# Side-chain substitutions in a nanobody against a death-on-curing toxin

The starting design is a nanobody (VHH) that sits against acidic helices and an adjoining loop of a death-on-curing family toxin from a type II toxin-antitoxin system of Plesiomonas shigelloides. All structures and effects described here are computed predictions, and real binding may differ.

Target sequence: MIYLEKDEIVKVNNQVTGHAVIINAGALDNAVEGPQRTFSGHEIYPTLPGKVYALALPIAQNHPFADGNKRTATISVNQFLQLNGHFVSQDDQAILIDNINNLADENPIEEDDFIEAVGDIIQPNGV

Starting nanobody: QVQLVESGGGLVQAGGSLRLSCGASGTTSGIRIMGWYRQASGKQRELVASIFRRGTPYYADSVKGRFTISRDNAKNTVYLQMNSLKPEDTAVYYCKARTREGDYREDYWGQGTQVTVSS

In silico complex, binder last:
Amino acid sequence: MIYLEKDEIVKVNNQVTGHAVIINAGALDNAVEGPQRTFSGHEIYPTLPGKVYALALPIAQNHPFADGNKRTATISVNQFLQLNGHFVSQDDQAILIDNINNLADENPIEEDDFIEAVGDIIQPNGV
Amino acid sequence: QVQLVESGGGLVQAGGSLRLSCGASGTTSGIRIMGWYRQASGKQRELVASIFRRGTPYYADSVKGRFTISRDNAKNTVYLQMNSLKPEDTAVYYCKARTREGDYREDYWGQGTQVTVSS
Repeated sequence: MIYLEKDEIVKVNNQVTGHAVIINAGALDNAVEGPQRTFSGHEIYPTLPGKVYALALPIAQNHPFADGNKRTATISVNQFLQLNGHFVSQDDQAILIDNINNLADENPIEEDDFIEAVGDIIQPNGV
Repeated sequence: QVQLVESGGGLVQAGGSLRLSCGASGTTSGIRIMGWYRQASGKQRELVASIFRRGTPYYADSVKGRFTISRDNAKNTVYLQMNSLKPEDTAVYYCKARTREGDYREDYWGQGTQVTVSS
């Protein structure tokens, strides 16, 4: 498993806004650390869809940046998937984006529903 | 192997309603996503709506508020309620089902049903 670093997420935000401004460093730290977080030697998010949830939630909901948080979450998710031999097809990108946006809703998508959706739309890269 | 059979297409006046149905048969236990795509003459196929097994829906912006997708998991059937139809909704509507087995996903398509909205 290859995880994103903080500066890679900041670089994504800078690409989408032209000027990354961090307003919530704790949310950014959670996005970096959450996908690999352990409790009593066990990963809290052992599956790739669960790790996507742990990455996307802090960015979309807790707004580490002044602007472009949802776009940053989407691009970071696609980069994280690609680093780990997976992708979301162009036809399914709209579904991915919609589920990430719903993390920030007043009544957000449930964790299990988000993880199901991601699990059903990600595809392994061919040999 | 999954086979999909659409029904409910036809000719309708603008502002009218249609309900599409799609039943799945064969090896249906692995079906995760069911949904509807459409293709207008001379255009690319586009996703209209989809629904996950747990019931989370997706809608294209062009149909939000007018179309409602639902599914009956016991019958392996997906429905598309289309209200306030417009001439630009005229297309062949295709049912799609996606199965999941481990890391593998397979897409199955219906034959399509024509929807024609006249002014």

Numbering is sequential along each chain and follows no antibody scheme. Nanobody F52 lies against target I95, A117, D120 and I121, while Y58 covers target A94, I95 and D98. Framework L47 also meets target I95, and I33 rests on target D120. Nanobody arginines 32, 54, 98 and 100 form salt bridges with the toxin's acidic side chains, and R105 hydrogen bonds to its backbone.

Each step modifies the reference, meaning the best nanobody so far, and is compared with it.

## The surface around target D120

Step 1, F52N in CDR2, lowers predicted affinity. Asparagine makes a hydrogen bond to target D120 but gives up the ring's packing against target I95, A117 and I121. A polar bond probably compensates poorly for uncovering this nonpolar patch.

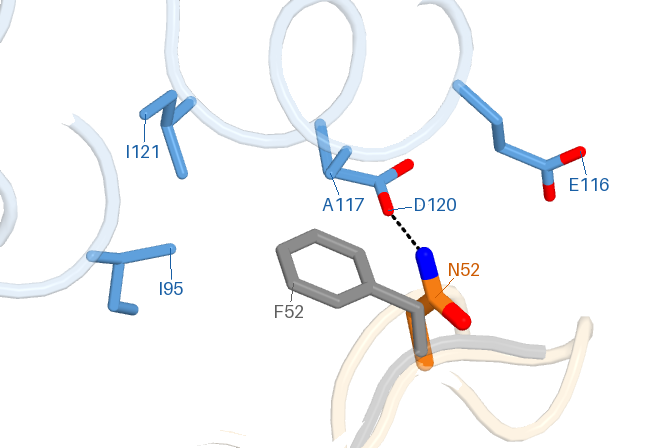
F52N beside target I95, A117, D120 and I121, with the old side chain gray, the new one orange and target residues blue. In every panel, a dashed line is a polar contact in that particular model; only those that persist from model to model count as bonds in the text.

In step 2, I33L in CDR1 is predicted to be advantageous. Isoleucine rests against target D120, whereas leucine only grazes target I95, D120 and I121. These lighter contacts do not explain the gain. The I33L design becomes the reference.

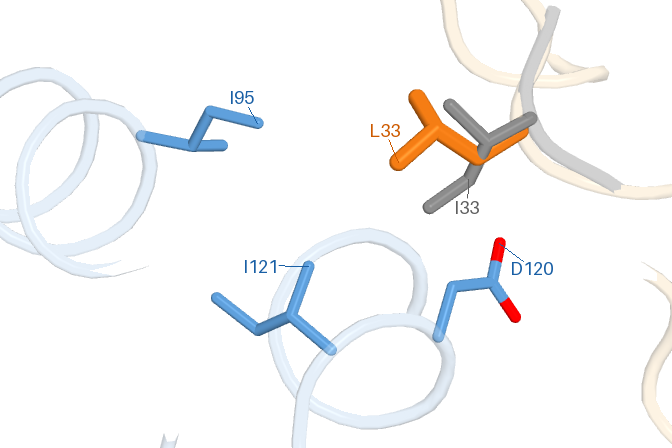
I33L with target I95, D120 and I121.

Step 3 introduces R32K/Y104F, which is predicted to bind worse. Lysine stays against target D120 but lacks arginine's salt bridges to target E116 and D120. In CDR3, phenylalanine loses tyrosine's contact with target V127, and the neighboring R105 loses its hydrogen bonds to the target backbone. Either substitution could be responsible.

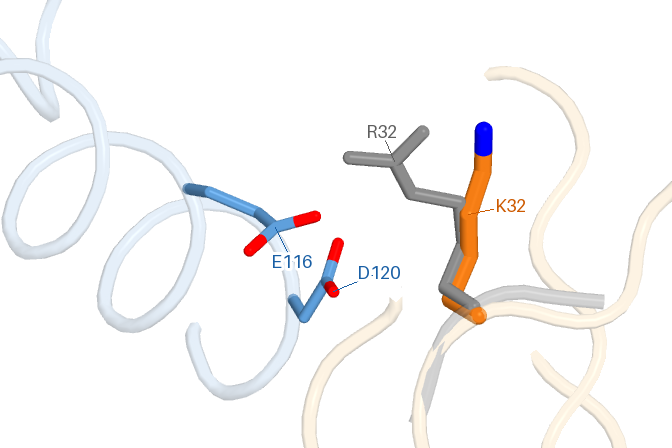
R32K with target E116 and D120.

R105L, in step 4, is predicted to be tolerated, with about the same affinity. Arginine's hydrogen bonds to the backbone of target G119 and I122 give way to leucine packing against target D120, I121 and Q123. The two kinds of contact appear to be of similar value, and the reference keeps R105.

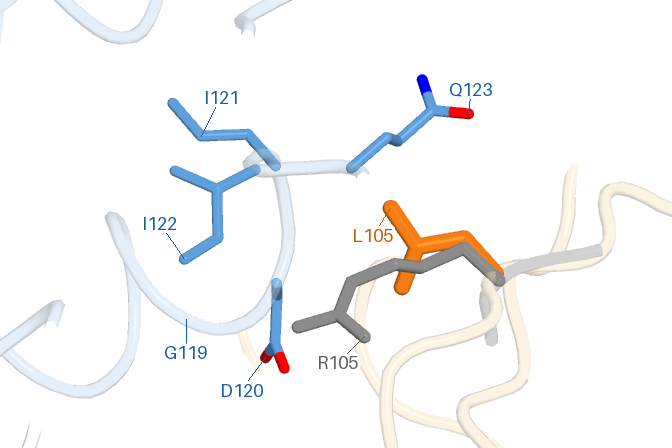
R105L alongside target G119 through Q123.

Step 5 combines F52Y/R105S and gives a large predicted loss. The nanobody can no longer be placed reliably on the target, so its new contacts are unknown. Tyrosine adds a hydroxyl to a ring that faced target I95, A117 and I121, and serine may be too short to reach the target loop, but neither effect is isolated.

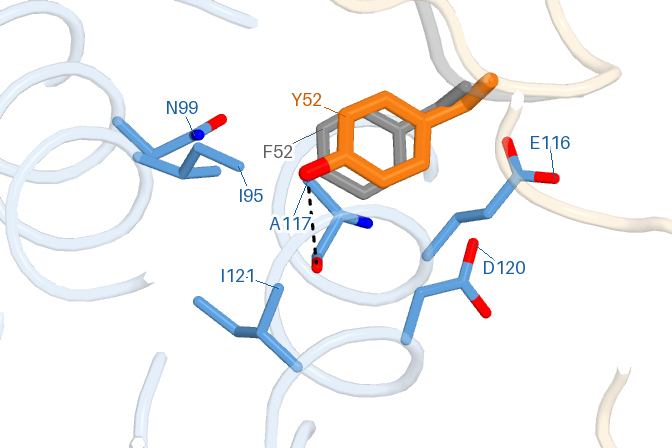
F52Y with target I95, A117, D120 and I121.

## Target I95 and the surrounding acidic residues

With Y58S/R98K in step 6, predicted affinity is much lower. Serine still touches target D98 and adds a hydrogen bond to target N99, but loses the ring's contacts with target A94 and I95. Lysine preserves the salt bridge to target D92 without arginine's bond to the backbone of target D120. New framework contacts with target D91 apparently cannot offset the combined losses.

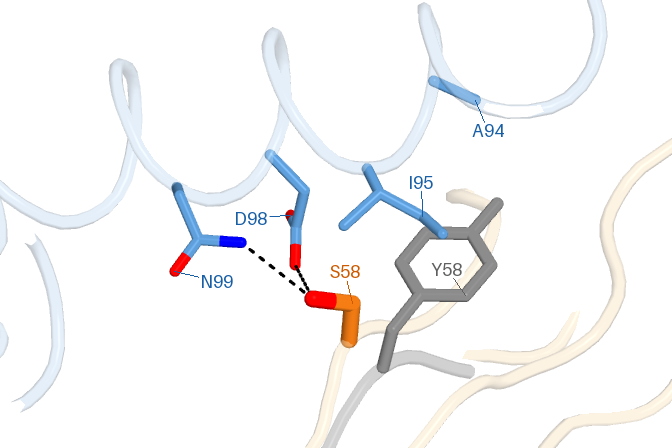
Y58S with target A94, I95, D98 and N99.

Step 7 repeats F52N, now with L33 present, and the design is again predicted to bind worse. As before, a hydrogen bond to target D120 replaces broad packing. Nanobody R53 and K64 gain salt bridges to target E116 and D98, respectively, which suggests that extra charge pairing does not make up for the lost nonpolar contact.

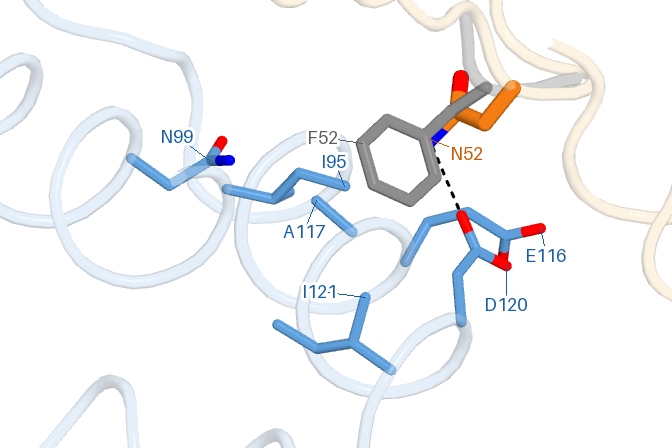
F52N near target I95, N99, A117, D120 and I121.

L33R/R105E, in step 8, is predicted to be strongly damaging. R33 forms salt bridges with target D92 and D120 where leucine made only light contact, but E105 loses the bonds to the backbone of target G119 and I122. Nanobody R32 also loses its pairing with target E116. Glutamate may be repelled by the acidic surface, or the added arginine may disturb its neighbors.

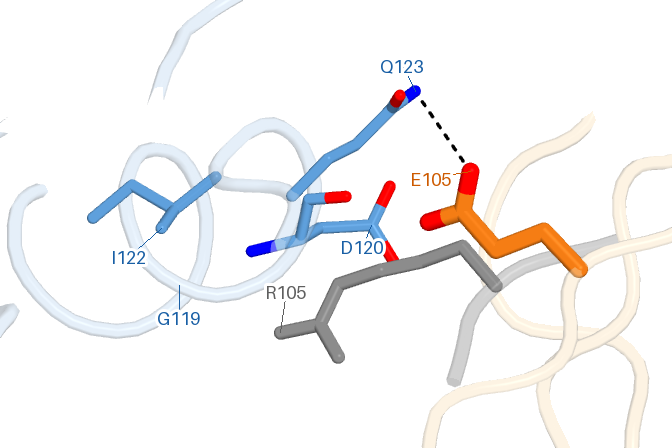
R105E with target G119, D120, I122 and Q123.

In step 9, R54K produces a predicted loss. Lysine remains against target E116, but the salt bridge to target D113 and the backbone hydrogen bond to target E116 disappear. Because the charge is unchanged, arginine's longer reach and branched guanidinium group probably matter here.

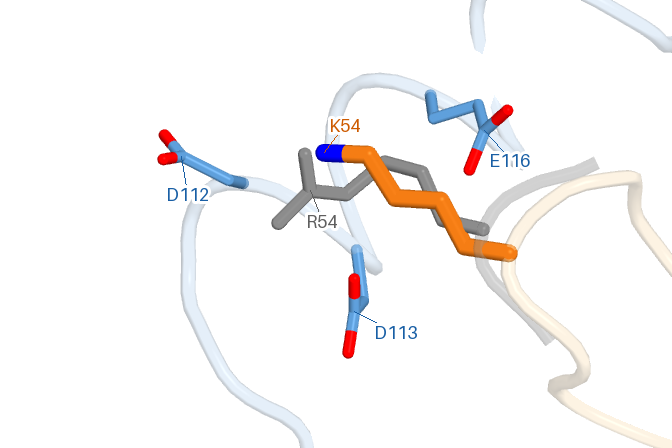
R54K with target D112, D113 and E116.

## The edges of the CDR2 and CDR3 contacts

Step 10, P57T, leaves predicted affinity essentially unchanged. Proline and threonine each merely brush target D98, consistent with a position that contributes little to the interface. The substitution is not carried forward.

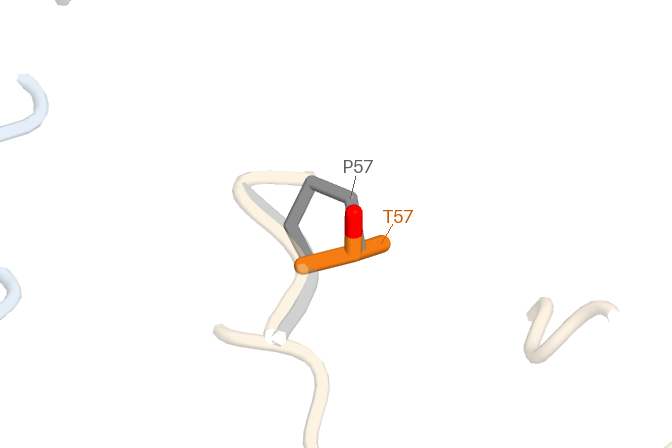
P57T, with no target residue near enough to be drawn.

The K96I/D103N design of step 11 is predicted to bind worse. Isoleucine loses lysine's faint contact with target D92, and asparagine lies against target P124 in place of aspartate's hydrogen bond to target H86. Nanobody R32 and R100 also lose salt bridges to target E116 and D120, respectively, although other polar contacts form. The cost may come from this wider rearrangement and cannot be assigned to one substitution.

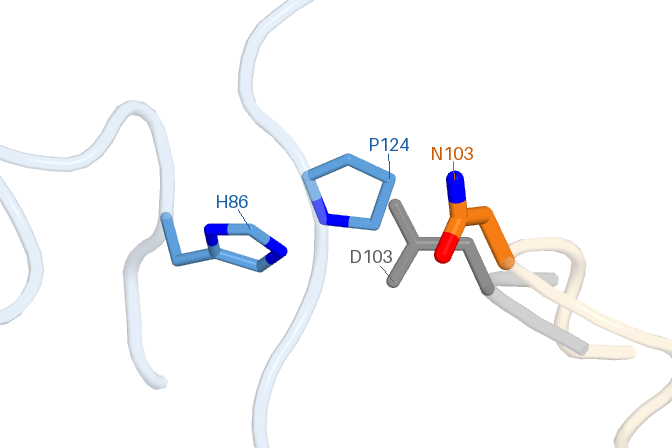
D103N with target H86 and P124.

## Packing along the target helices and adjoining loop

Step 12 makes L33A/Y58F, and predicted affinity is far lower. Phenylalanine retains tyrosine's packing against target A94, I95 and D98, while alanine grazes only target D120, no longer reaching target I95 or I121. These modest changes hardly explain so large a loss. A cavity at position 33, the missing hydroxyl at 58, or both could contribute.

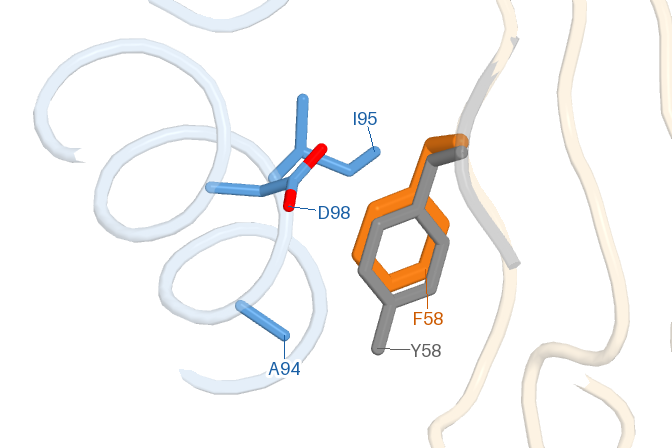
Y58F with target A94, I95 and D98.

F52V/R100K, in step 13, is predicted to be about neutral and is not retained. Valine sits against target E116 and A117, giving up the ring's contacts with target I95, D120 and I121, and nanobody L33 settles onto target D120. Lysine only skims target G119, without arginine's hydrogen bond there or its salt bridge to target D120. Position 52 thus seems able to work without a ring, although the two substitutions could be offsetting each other.

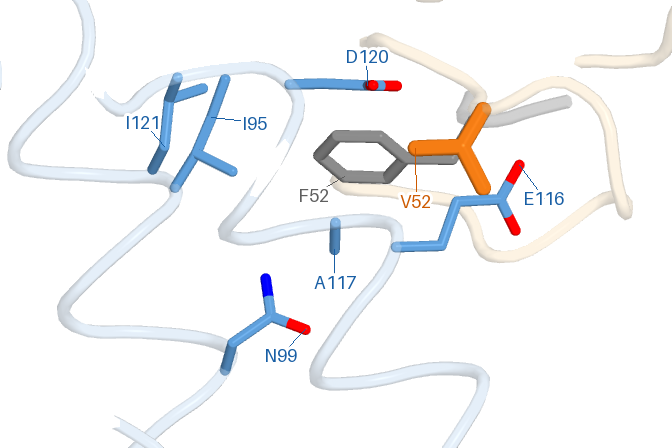
F52V with target I95, E116, A117, D120 and I121.

In step 14, R105I makes no appreciable difference to predicted affinity. Isoleucine contacts target Q123 in place of arginine's backbone bonds, and nanobody Y104 gains packing against target P124. As with leucine, nonpolar contact appears to stand in for hydrogen bonding. The reference is unchanged.

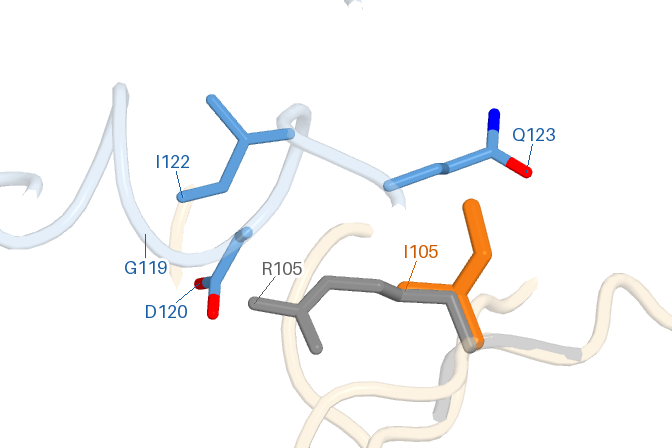
R105I with target G119, D120, I122 and Q123.

Step 15, R53M/Y58I, brings a large predicted loss. M53 lacks the backbone hydrogen bond to target E116, and I58 reaches target D98 but not target A94 or I95. Nanobody L47 also parts from target I95, and F52 from target I121. Weakened packing across the nonpolar patch is a plausible cause, though the share of each substitution is unknown.

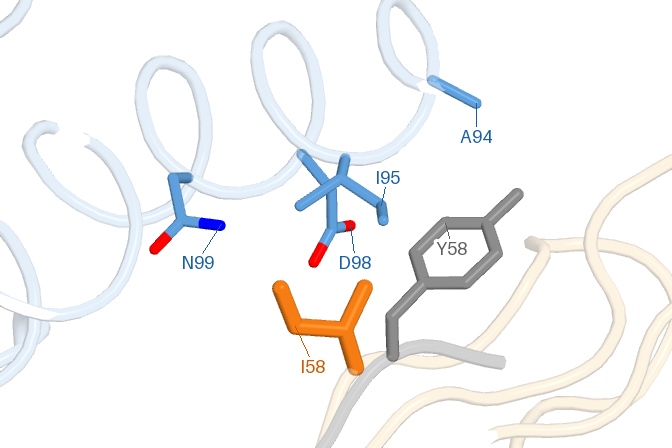
Y58I with target A94, I95, D98 and N99.

With F52I/R105L in step 16, the design is predicted to bind better and becomes the reference. Isoleucine keeps the contact with target A117 and exchanges the ring's other partners for target D113 and E116. Leucine trades arginine's backbone bonds for packing against target I121 and Q123. Nanobody L33 and R54 gain packing too, while R100 loses some and R32 loses its salt bridge to target E116. Since R105L alone is neutral, the gain points to F52I, by itself or together with L105, perhaps through a closer fit against the helix.

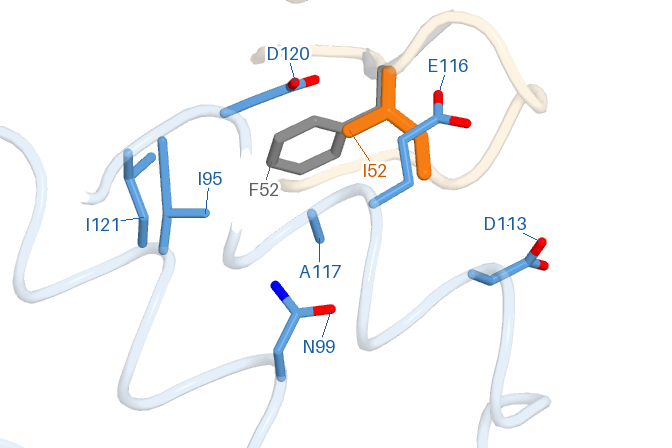
F52I with target I95, D113, E116, A117 and I121.

## The interface as a whole

The best design carries I33L/F52I/R105L. Its predicted affinity is much higher than that of the starting nanobody, and its interface is modelled with confidence.

Final nanobody: QVQLVESGGGLVQAGGSLRLSCGASGTTSGIRLMGWYRQASGKQRELVASIIRRGTPYYADSVKGRFTISRDNAKNTVYLQMNSLKPEDTAVYYCKARTREGDYLEDYWGQGTQVTVSS

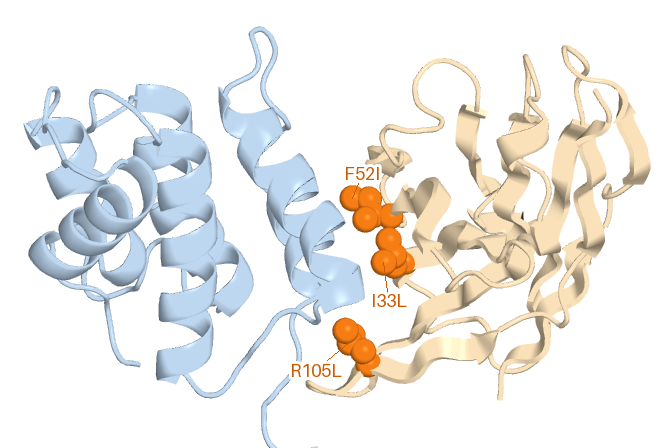
The final complex, with the target pale blue, the nanobody pale orange and the I33L, F52I and R105L side chains as orange spheres.

The predictions favor a binder that combines nonpolar packing with arginines facing the toxin's acidic residues. Nanobody position 52 suits a hydrophobic side chain against target A117, with isoleucine in the best design, and position 33 favors leucine over isoleucine. Y58, which covers target I95 together with L47, is best kept: every design replacing it is predicted to bind far worse, though each also carries a second substitution. Position 54 favors arginine over lysine opposite target D113. Paired substitutions suggest, less firmly, the same for R32 opposite target D120 and R98 opposite target D92.

Nanobody position 105 accepts arginine, leucine or isoleucine, and position 57 accepts proline or threonine. The predictions disfavor asparagine at 52. On the evidence of pairs only, they also caution against tyrosine at 52, alanine or arginine at 33, serine or glutamate at 105, and K96I/D103N.